Mutating a minibinder against CcmA

The target was the cell shape determination protein CcmA from Desulfuribacillus.

Target sequence: MFKKAAQRVDKVDTVVGPGTEFEGSIKATGIVRIDGKLKGSIETTGDIIIGDQGEVTADVDASNITIAGKIRGNISVKDKTTILQKGVVEGDIDTKSIVIEEGATFKGKCVMGEERKHSSNNQNNQNNKGGKSKAS

Starting binder sequence: SLRKKFEEFEIMAPGPKVYGEFENVESLDVEIVVTETPNGGYDVDLYFYDPEKDELVGPPIEFRLRSEESVRKFLKQLLKALEEQ

In silico complex, binder last:
Amino acid sequence: MFKKAAQRVDKVDTVVGPGTEFEGSIKATGIVRIDGKLKGSIETTGDIIIGDQGEVTADVDASNITIAGKIRGNISVKDKTTILQKGVVEGDIDTKSIVIEEGATFKGKCVMGEERKHSSNNQNNQNNKGGKSKAS
Amino acid sequence: SLRKKFEEFEIMAPGPKVYGEFENVESLDVEIVVTETPNGGYDVDLYFYDPEKDELVGPPIEFRLRSEESVRKFLKQLLKALEEQ
Repeated sequence: MFKKAAQRVDKVDTVVGPGTEFEGSIKATGIVRIDGKLKGSIETTGDIIIGDQGEVTADVDASNITIAGKIRGNISVKDKTTILQKGVVEGDIDTKSIVIEEGATFKGKCVMGEERKHSSNNQNNQNNKGGKSKAS
Repeated sequence: SLRKKFEEFEIMAPGPKVYGEFENVESLDVEIVVTETPNGGYDVDLYFYDPEKDELVGPPIEFRLRSEESVRKFLKQLLKALEEQ
């Protein structure tokens, strides 16, 4: 029996509710859902969900982000960014892949992942003699 | 090939509103694929290919549109932006 991944998003570890105004930093390891106002920063190894009532002014770092509300700031995402039909994003996005729905607004620069560029930081791997090389 | 295309890519209505540019896709060939979704909408996907090897490079940029009319207007704007570069 297969389940859709989207139906599991309401099992979150951290919630900023619609009546909350928070100023500060959130550092988490799971899913962070923002339905209220947040100013500052969010860092999680999991996912960020900005609900349609969410208003975020922050730099964010996550594996995935889904945006139904408003966010202003720099978005650094390791995998997928999804901007839903009422989502409004103002700022720069660094993401591997991006999905934009009709009705969404994005204003800024989107950098399509370091994997497309074939990371220039792989110079430490050129020390093949110092580091044990795997099969070549 | 896509370097400047989305800087002028303002989708007034219907469709997404993107004011800016997509980076790290310059010098790649682009294939535009339109797929009708099970929910009655449409995906417009931009797939990027290495022009020398004709190989897919990374995941696509995906736009999700609600009607065939939205797709038609979006594609017209997208193709205009691509032709100007």

All structures and binding outcomes here were predicted by a model, and none was measured in an experiment.

The first variant, F22->N + V25->T + I61->V, was computed to be unfavorable relative to the starting design. All three original binder side chains lay against target M112, with F22 also reaching target C110 and I61 target I98. The variant could not be placed reliably on the target, so lost hydrophobic packing was only a plausible explanation.

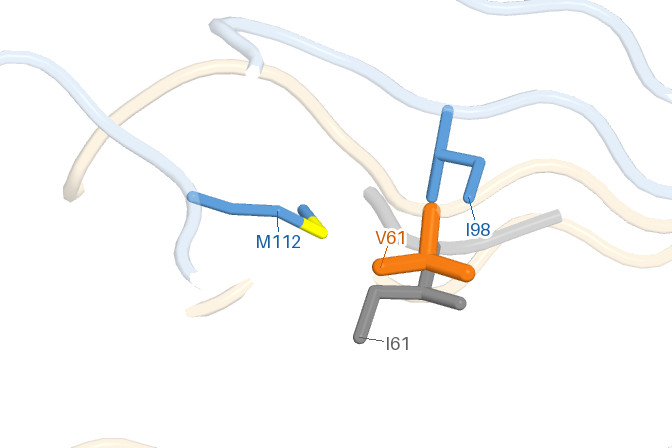
Binder I61->V near target I98 and M112, with the old side chain gray, the new one orange and target residues blue. The close-ups each come from a single predicted structure, whose polar contacts are dashed; the text follows the consensus of the predictions, so the two can differ.

E8->Y + P60->R was favored by the calculation and became the current lead. Binder position 8 made no lasting contact in either form. P60 had only grazed the target, whereas R60 formed a backbone hydrogen bond with target I98. Proline lacks the amide hydrogen that strand pairing uses, so its removal may have mattered more than the new charge. The binder also shifted, and its E21 gained a salt bridge to target K109.

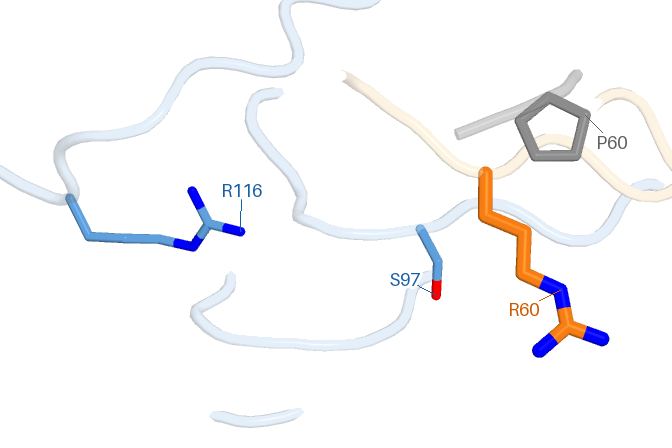
Binder P60->R beside target S97 and R116.

K17->V + R64->G was expected to hurt. Both binder positions kept their backbone hydrogen bonds, but glycine gave up the arginine's packing against target V99 and E101 and its salt bridge to the latter. The missing side chain and a more flexible strand were likely costs, although a contribution from V17 could not be excluded.

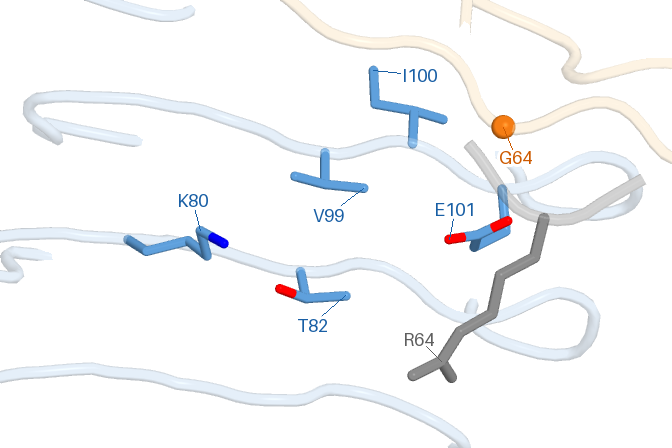
Binder R64->G among target K80, T82, V99, I100 and E101.

The calculation disfavored E52->A + S70->Y. Binder position 52 had no consistent partner before or after. S70, in the binder's helix, had hydrogen bonded to target E102, while tyrosine merely rested against it. The short serine probably placed its hydroxyl better for that carboxylate.

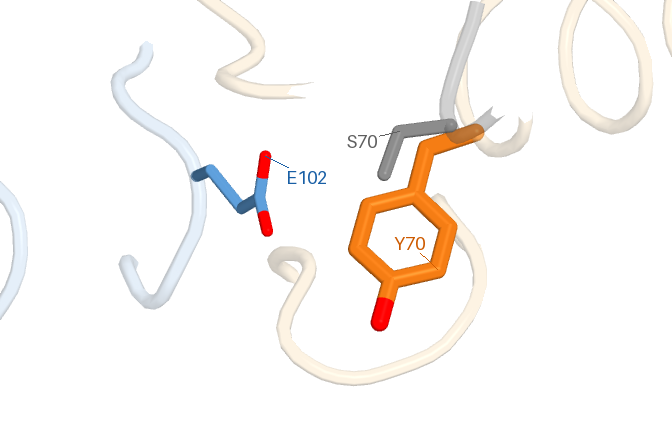
Binder S70->Y by target E102, with the old binder laid onto the new pose.

Y19->F + F63->R was computed to be unfavorable. Binder Y19 had packed against target T105 and K107 and paired with the backbone of target F106 and G108; F19 kept none of this, and the binder docked differently. R63 still touched target I100, but a charged group plausibly suited that hydrophobic neighbor less than a phenyl ring did.

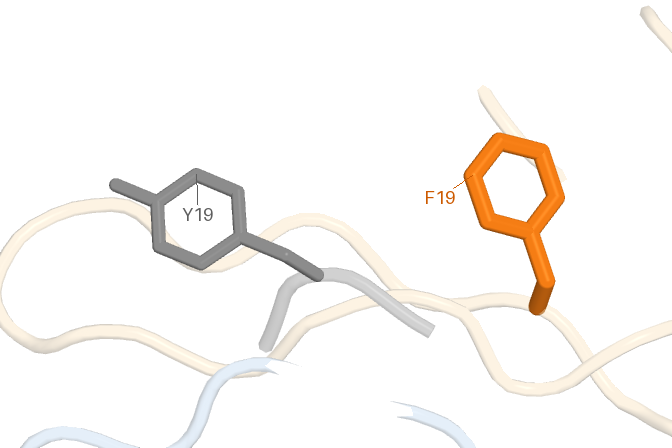
Binder Y19->F, with the old binder laid onto the new pose and no target residue near enough to draw.

E21->F + R64->E was expected to hurt badly, and no dependable complex emerged. The mutations removed the binder charges that had paired with target K109 and E101, and could have set a glutamate against the latter. Repulsion was a reasonable guess, but there were no trustworthy new contacts to check it against.

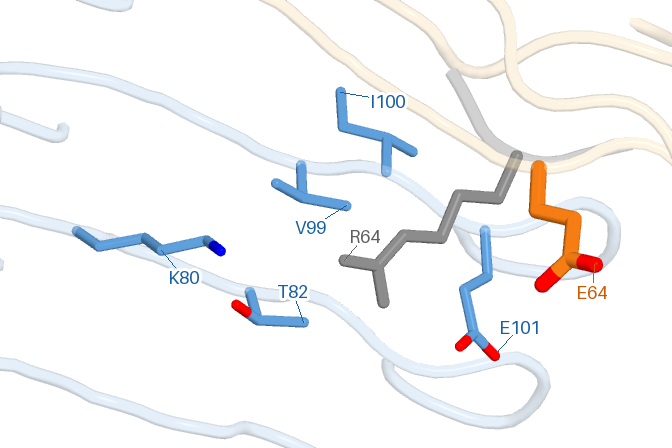
Binder R64->E laid onto the earlier pose, near target K80, T82, V99, I100 and E101.

Y19->I + F63->A was disfavored by the calculation. Binder A63 scarcely reached target I100, and I19 held none of the tyrosine's contacts. As the binder shifted, its K17 also lost backbone bonds to target A104 and F106. Either the reduced hydrophobic cover or the loosened strand could have been responsible.

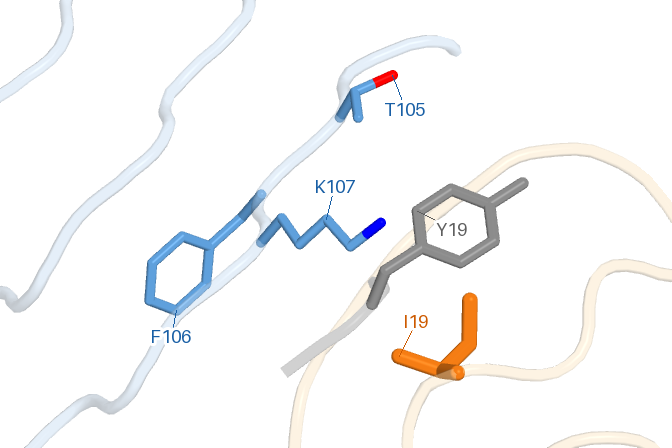
Binder Y19->I alongside target T105, F106 and K107.

V18->M + Y19->E + G20->V was computed to be favorable, and all three mutations joined the current lead. Binder M18 packed against target I100 and F106, which the shorter valine had only brushed. Backbone pairing at binder position 19 slid from target F106 and G108 to G108 and C110, V20 made little contact, and binder P59 gained packing on target C110 and V111. The gain may have come from this rearrangement as a whole.

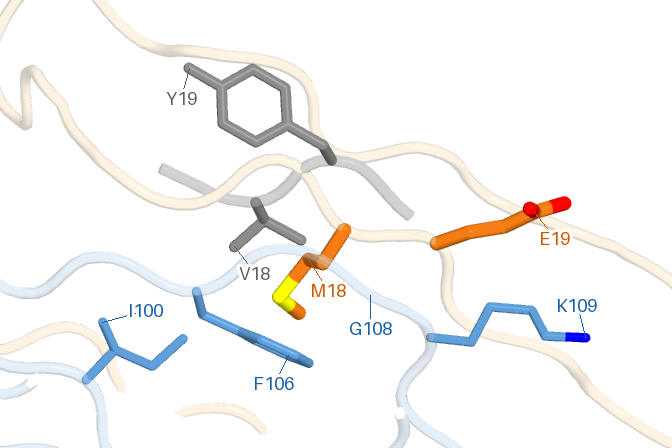
Binder V18->M + Y19->E with target I100, F106, G108 and K109, the old binder laid onto the new pose.

E23->Q + E62->Q was computed to be roughly neutral and was not kept. Binder Q23 only skimmed target V111 and E114. Q62 preserved the backbone bonds to target I98 and I100 and the packing on target V99, none of which required a negative charge.

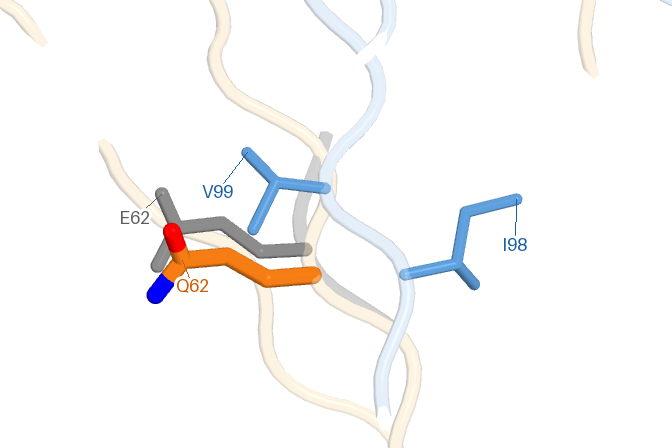
Binder E62->Q next to target I98 and V99.

G58->T + R64->A was expected to hurt. Binder position 58 stayed marginal. A64 retained its backbone bonds and some contact with target E101, but lost the salt bridge and the packing on target V99. In the shifted pose, binder M18 also left target I100 and F106. As with glycine, a short residue at 64 seemed to cover too little of the target strand.

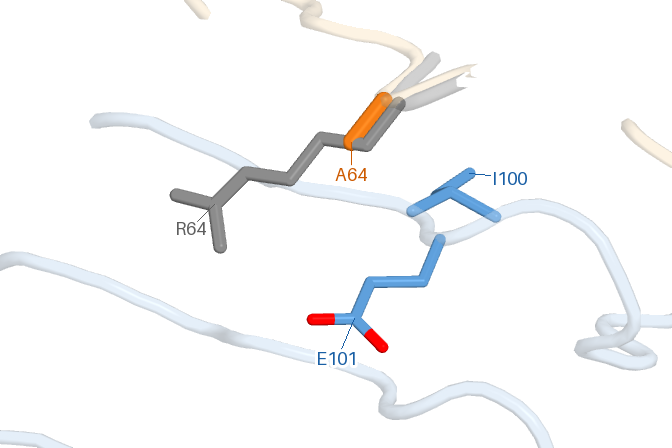
Binder R64->A near target I100 and E101, the old binder laid onto the new pose.

The calculation strongly disfavored V20->M + G58->Y + P59->D. Binder M20 reached target I100 and F106, and Y58 lay along target M112 to E114. However, D59 traded the proline's nonpolar partners, target C110, V111 and M112, for K96 and S97, and binder E19 slipped back toward its earlier pairing. The added contacts apparently could not make up for those displaced.

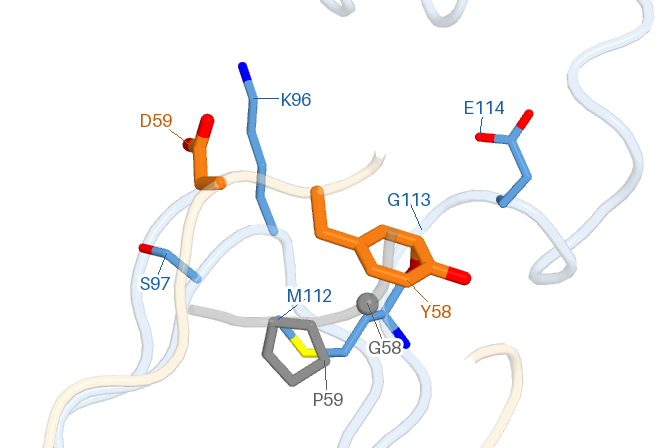
Binder G58->Y + P59->D with target K96, S97 and M112 to E114, the old binder laid onto the new pose.

M18->V + E21->R was expected to make little difference, and the current lead stood. Binder V18 lost most of the methionine's packing, R21 lost the salt bridge to target K109, and backbone bonds to target G108 and C110 disappeared. The contacts did not explain why this cost so little.

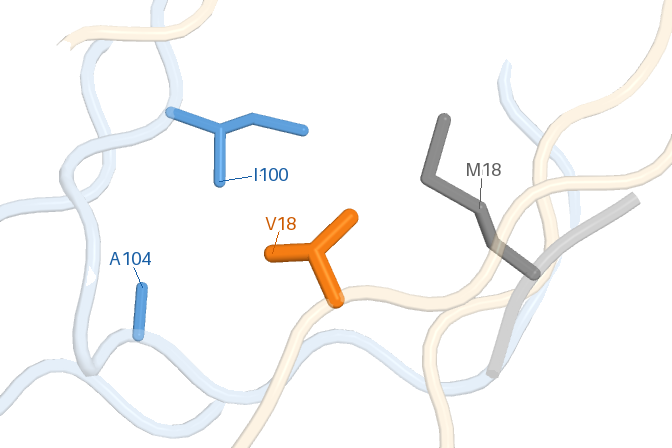
Binder M18->V near target I100 and A104, the old binder laid onto the new pose.

P59->L + F63->M was computed to be highly unfavorable. Binder L59 kept target C110 but exchanged V111 and M112 for T95 and S97, while M63 still met target I100. Both replacements were hydrophobic, which suggested that shape mattered too, whether the proline's rigid ring or the phenylalanine's flat face.

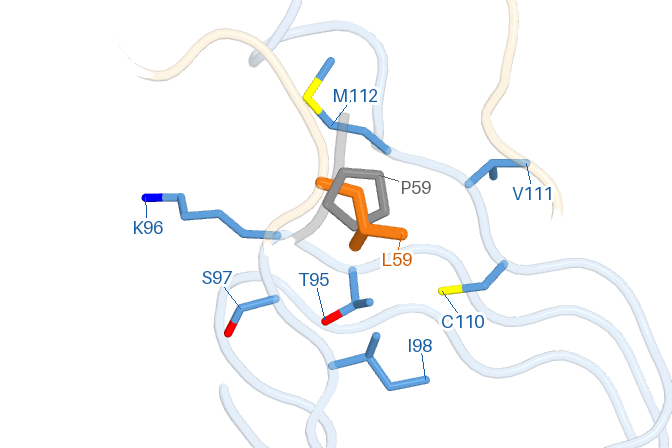
Binder P59->L amid target T95 to I98 and C110 to M112.

The calculation was largely indifferent to M18->G + E19->N, which was not carried forward. Both binder positions lost regular contact with the target, as binder E21 lost its bonds to target K109 and C110. Binder I11 moved against target I100 and may have partly stood in for the methionine.

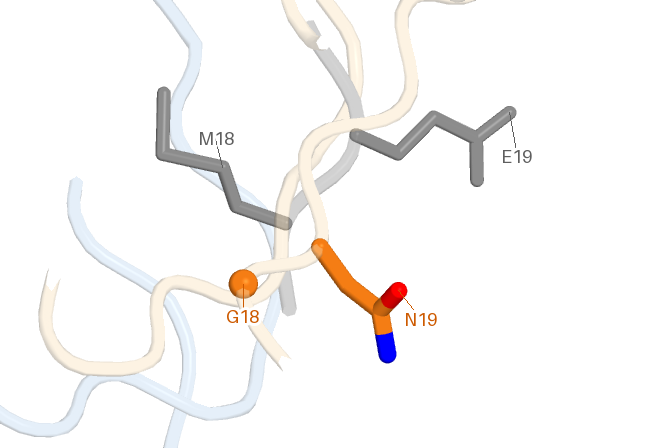
Binder M18->G + E19->N, with the old binder laid onto the new pose and no target residue within drawing range.

E23->S + F63->K was expected to hurt. Binder position 23 was disengaged in both forms, which pointed toward position 63. Lysine still lay against target I100, but a flexible chain with a charged tip was probably a poor substitute for an aromatic ring there.

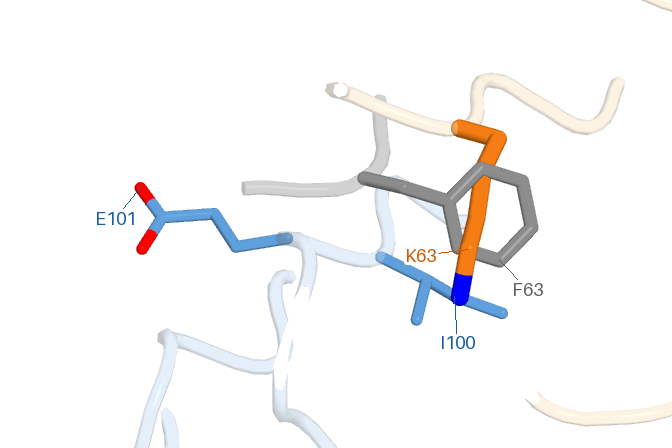
Binder F63->K beside target I100 and E101.

I61->V + E62->K was computed to be about neutral, leaving the current lead unchanged. Binder V61 still packed against target I98, and K62 kept its backbone bonds and its contact with target V99 despite the reversed charge. Binder R64 lost its salt bridge to target E101, suggesting that this bridge was dispensable.

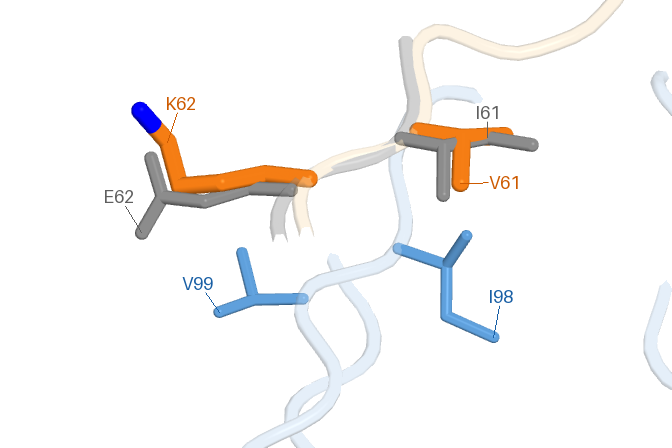
Binder I61->V + E62->K with target I98 and V99.

K17->I + E19->Y + R60->W was expected neither to help nor to hurt, and was set aside. Binder I17 lost a backbone bond to target F106, while Y19 kept its pairing. W60 held the backbone bonds to target K96 and I98 and added packing and a hydrogen bond with target H118, for no net gain. This fitted the idea that position 60 worked mainly through its backbone.

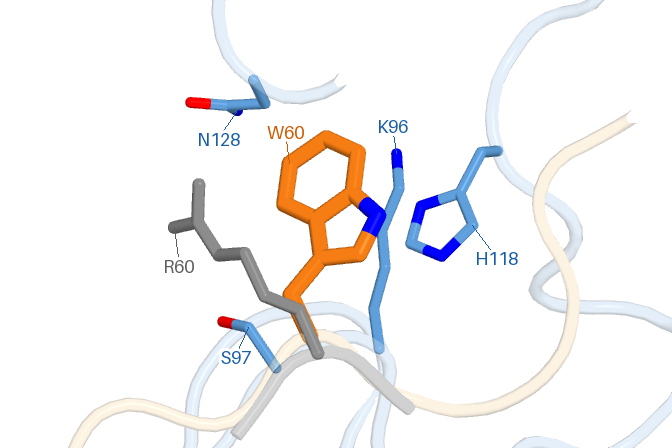
Binder R60->W with target K96, S97, H118 and N128, the old binder laid onto the new pose.

P16->I + G58->A was strongly favored by the calculation and became the current lead. Where binder P16 had made only glancing contact, I16 packed against target T105 and F106, and neighboring G15 gained a backbone bond to target F106. A58 remained peripheral, though binder P59 gained contact with target T95. Replacing proline with a strand-favoring residue probably extended the pairing, but neither mutation was tested alone.

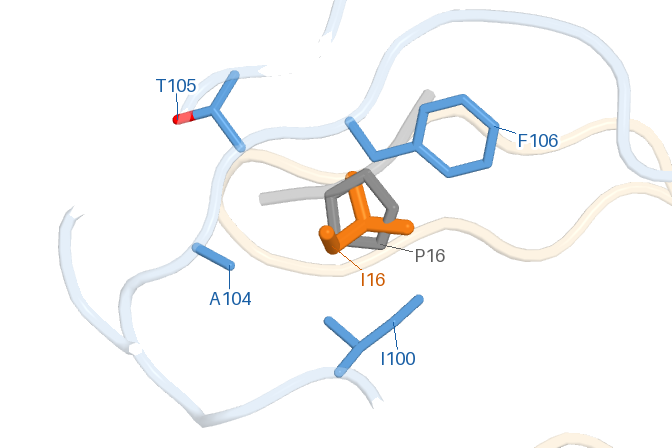
Binder P16->I by target I100, A104, T105 and F106, the old binder laid onto the new pose.

E23->V + E31->D + F63->S was computed to be unfavorable. Binder V23 replaced a close approach of like charges with packing on target E114, and its backbone bonded to target K117. Against that, D31 lost the salt bridge to target K129, and S63 hardly reached target I100. Either loss could have outweighed the gains.

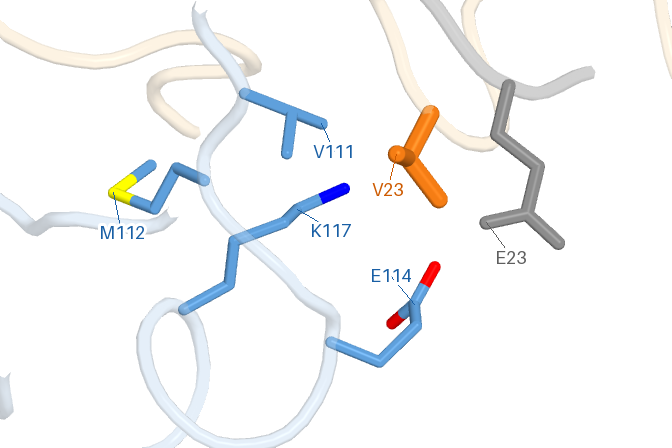
Binder E23->V near target V111, M112, E114 and K117.

The best design overall carried E8->Y + P16->I + V18->M + Y19->E + G20->V + G58->A + P60->R. It was computed to be far more favorable than the start, with a confidently predicted interface.

Final binder sequence: SLRKKFEYFEIMAPGIKMEVEFENVESLDVEIVVTETPNGGYDVDLYFYDPEKDELVAPRIEFRLRSEESVRKFLKQLLKALEEQ

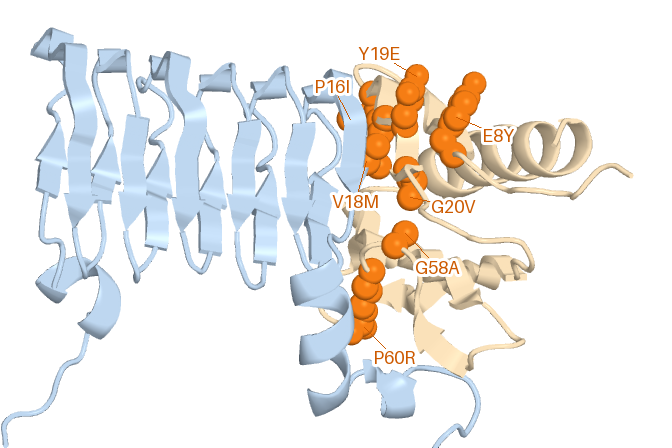
The final complex, with the target pale blue, the binder pale orange and side chains that differ from the start as orange spheres.

The predictions favored a binder that paired backbones with two stretches of the target: binder 60 to 64 along target K96 to E102, and binder 15 to 21 along target F106 to C110. Two improvements included removing a proline from these strands, at 60 and at 16, where isoleucine packed on target T105 and F106. Binder positions 60 and 62 tolerated quite different side chains, 61 accepted valine as well as isoleucine, and 18 and 19 were forgiving.

The predictions also favored keeping binder P59 in its loop against target C110 to M112, F63 against target I100, the long R64 across target V99 and E101, and the small, polar S70 by target E102. The changes to avoid were replacing P59 or F63, shortening R64 or reversing its charge, and putting a bulky ring at 70. Each was disfavored whenever tried, although always alongside other mutations.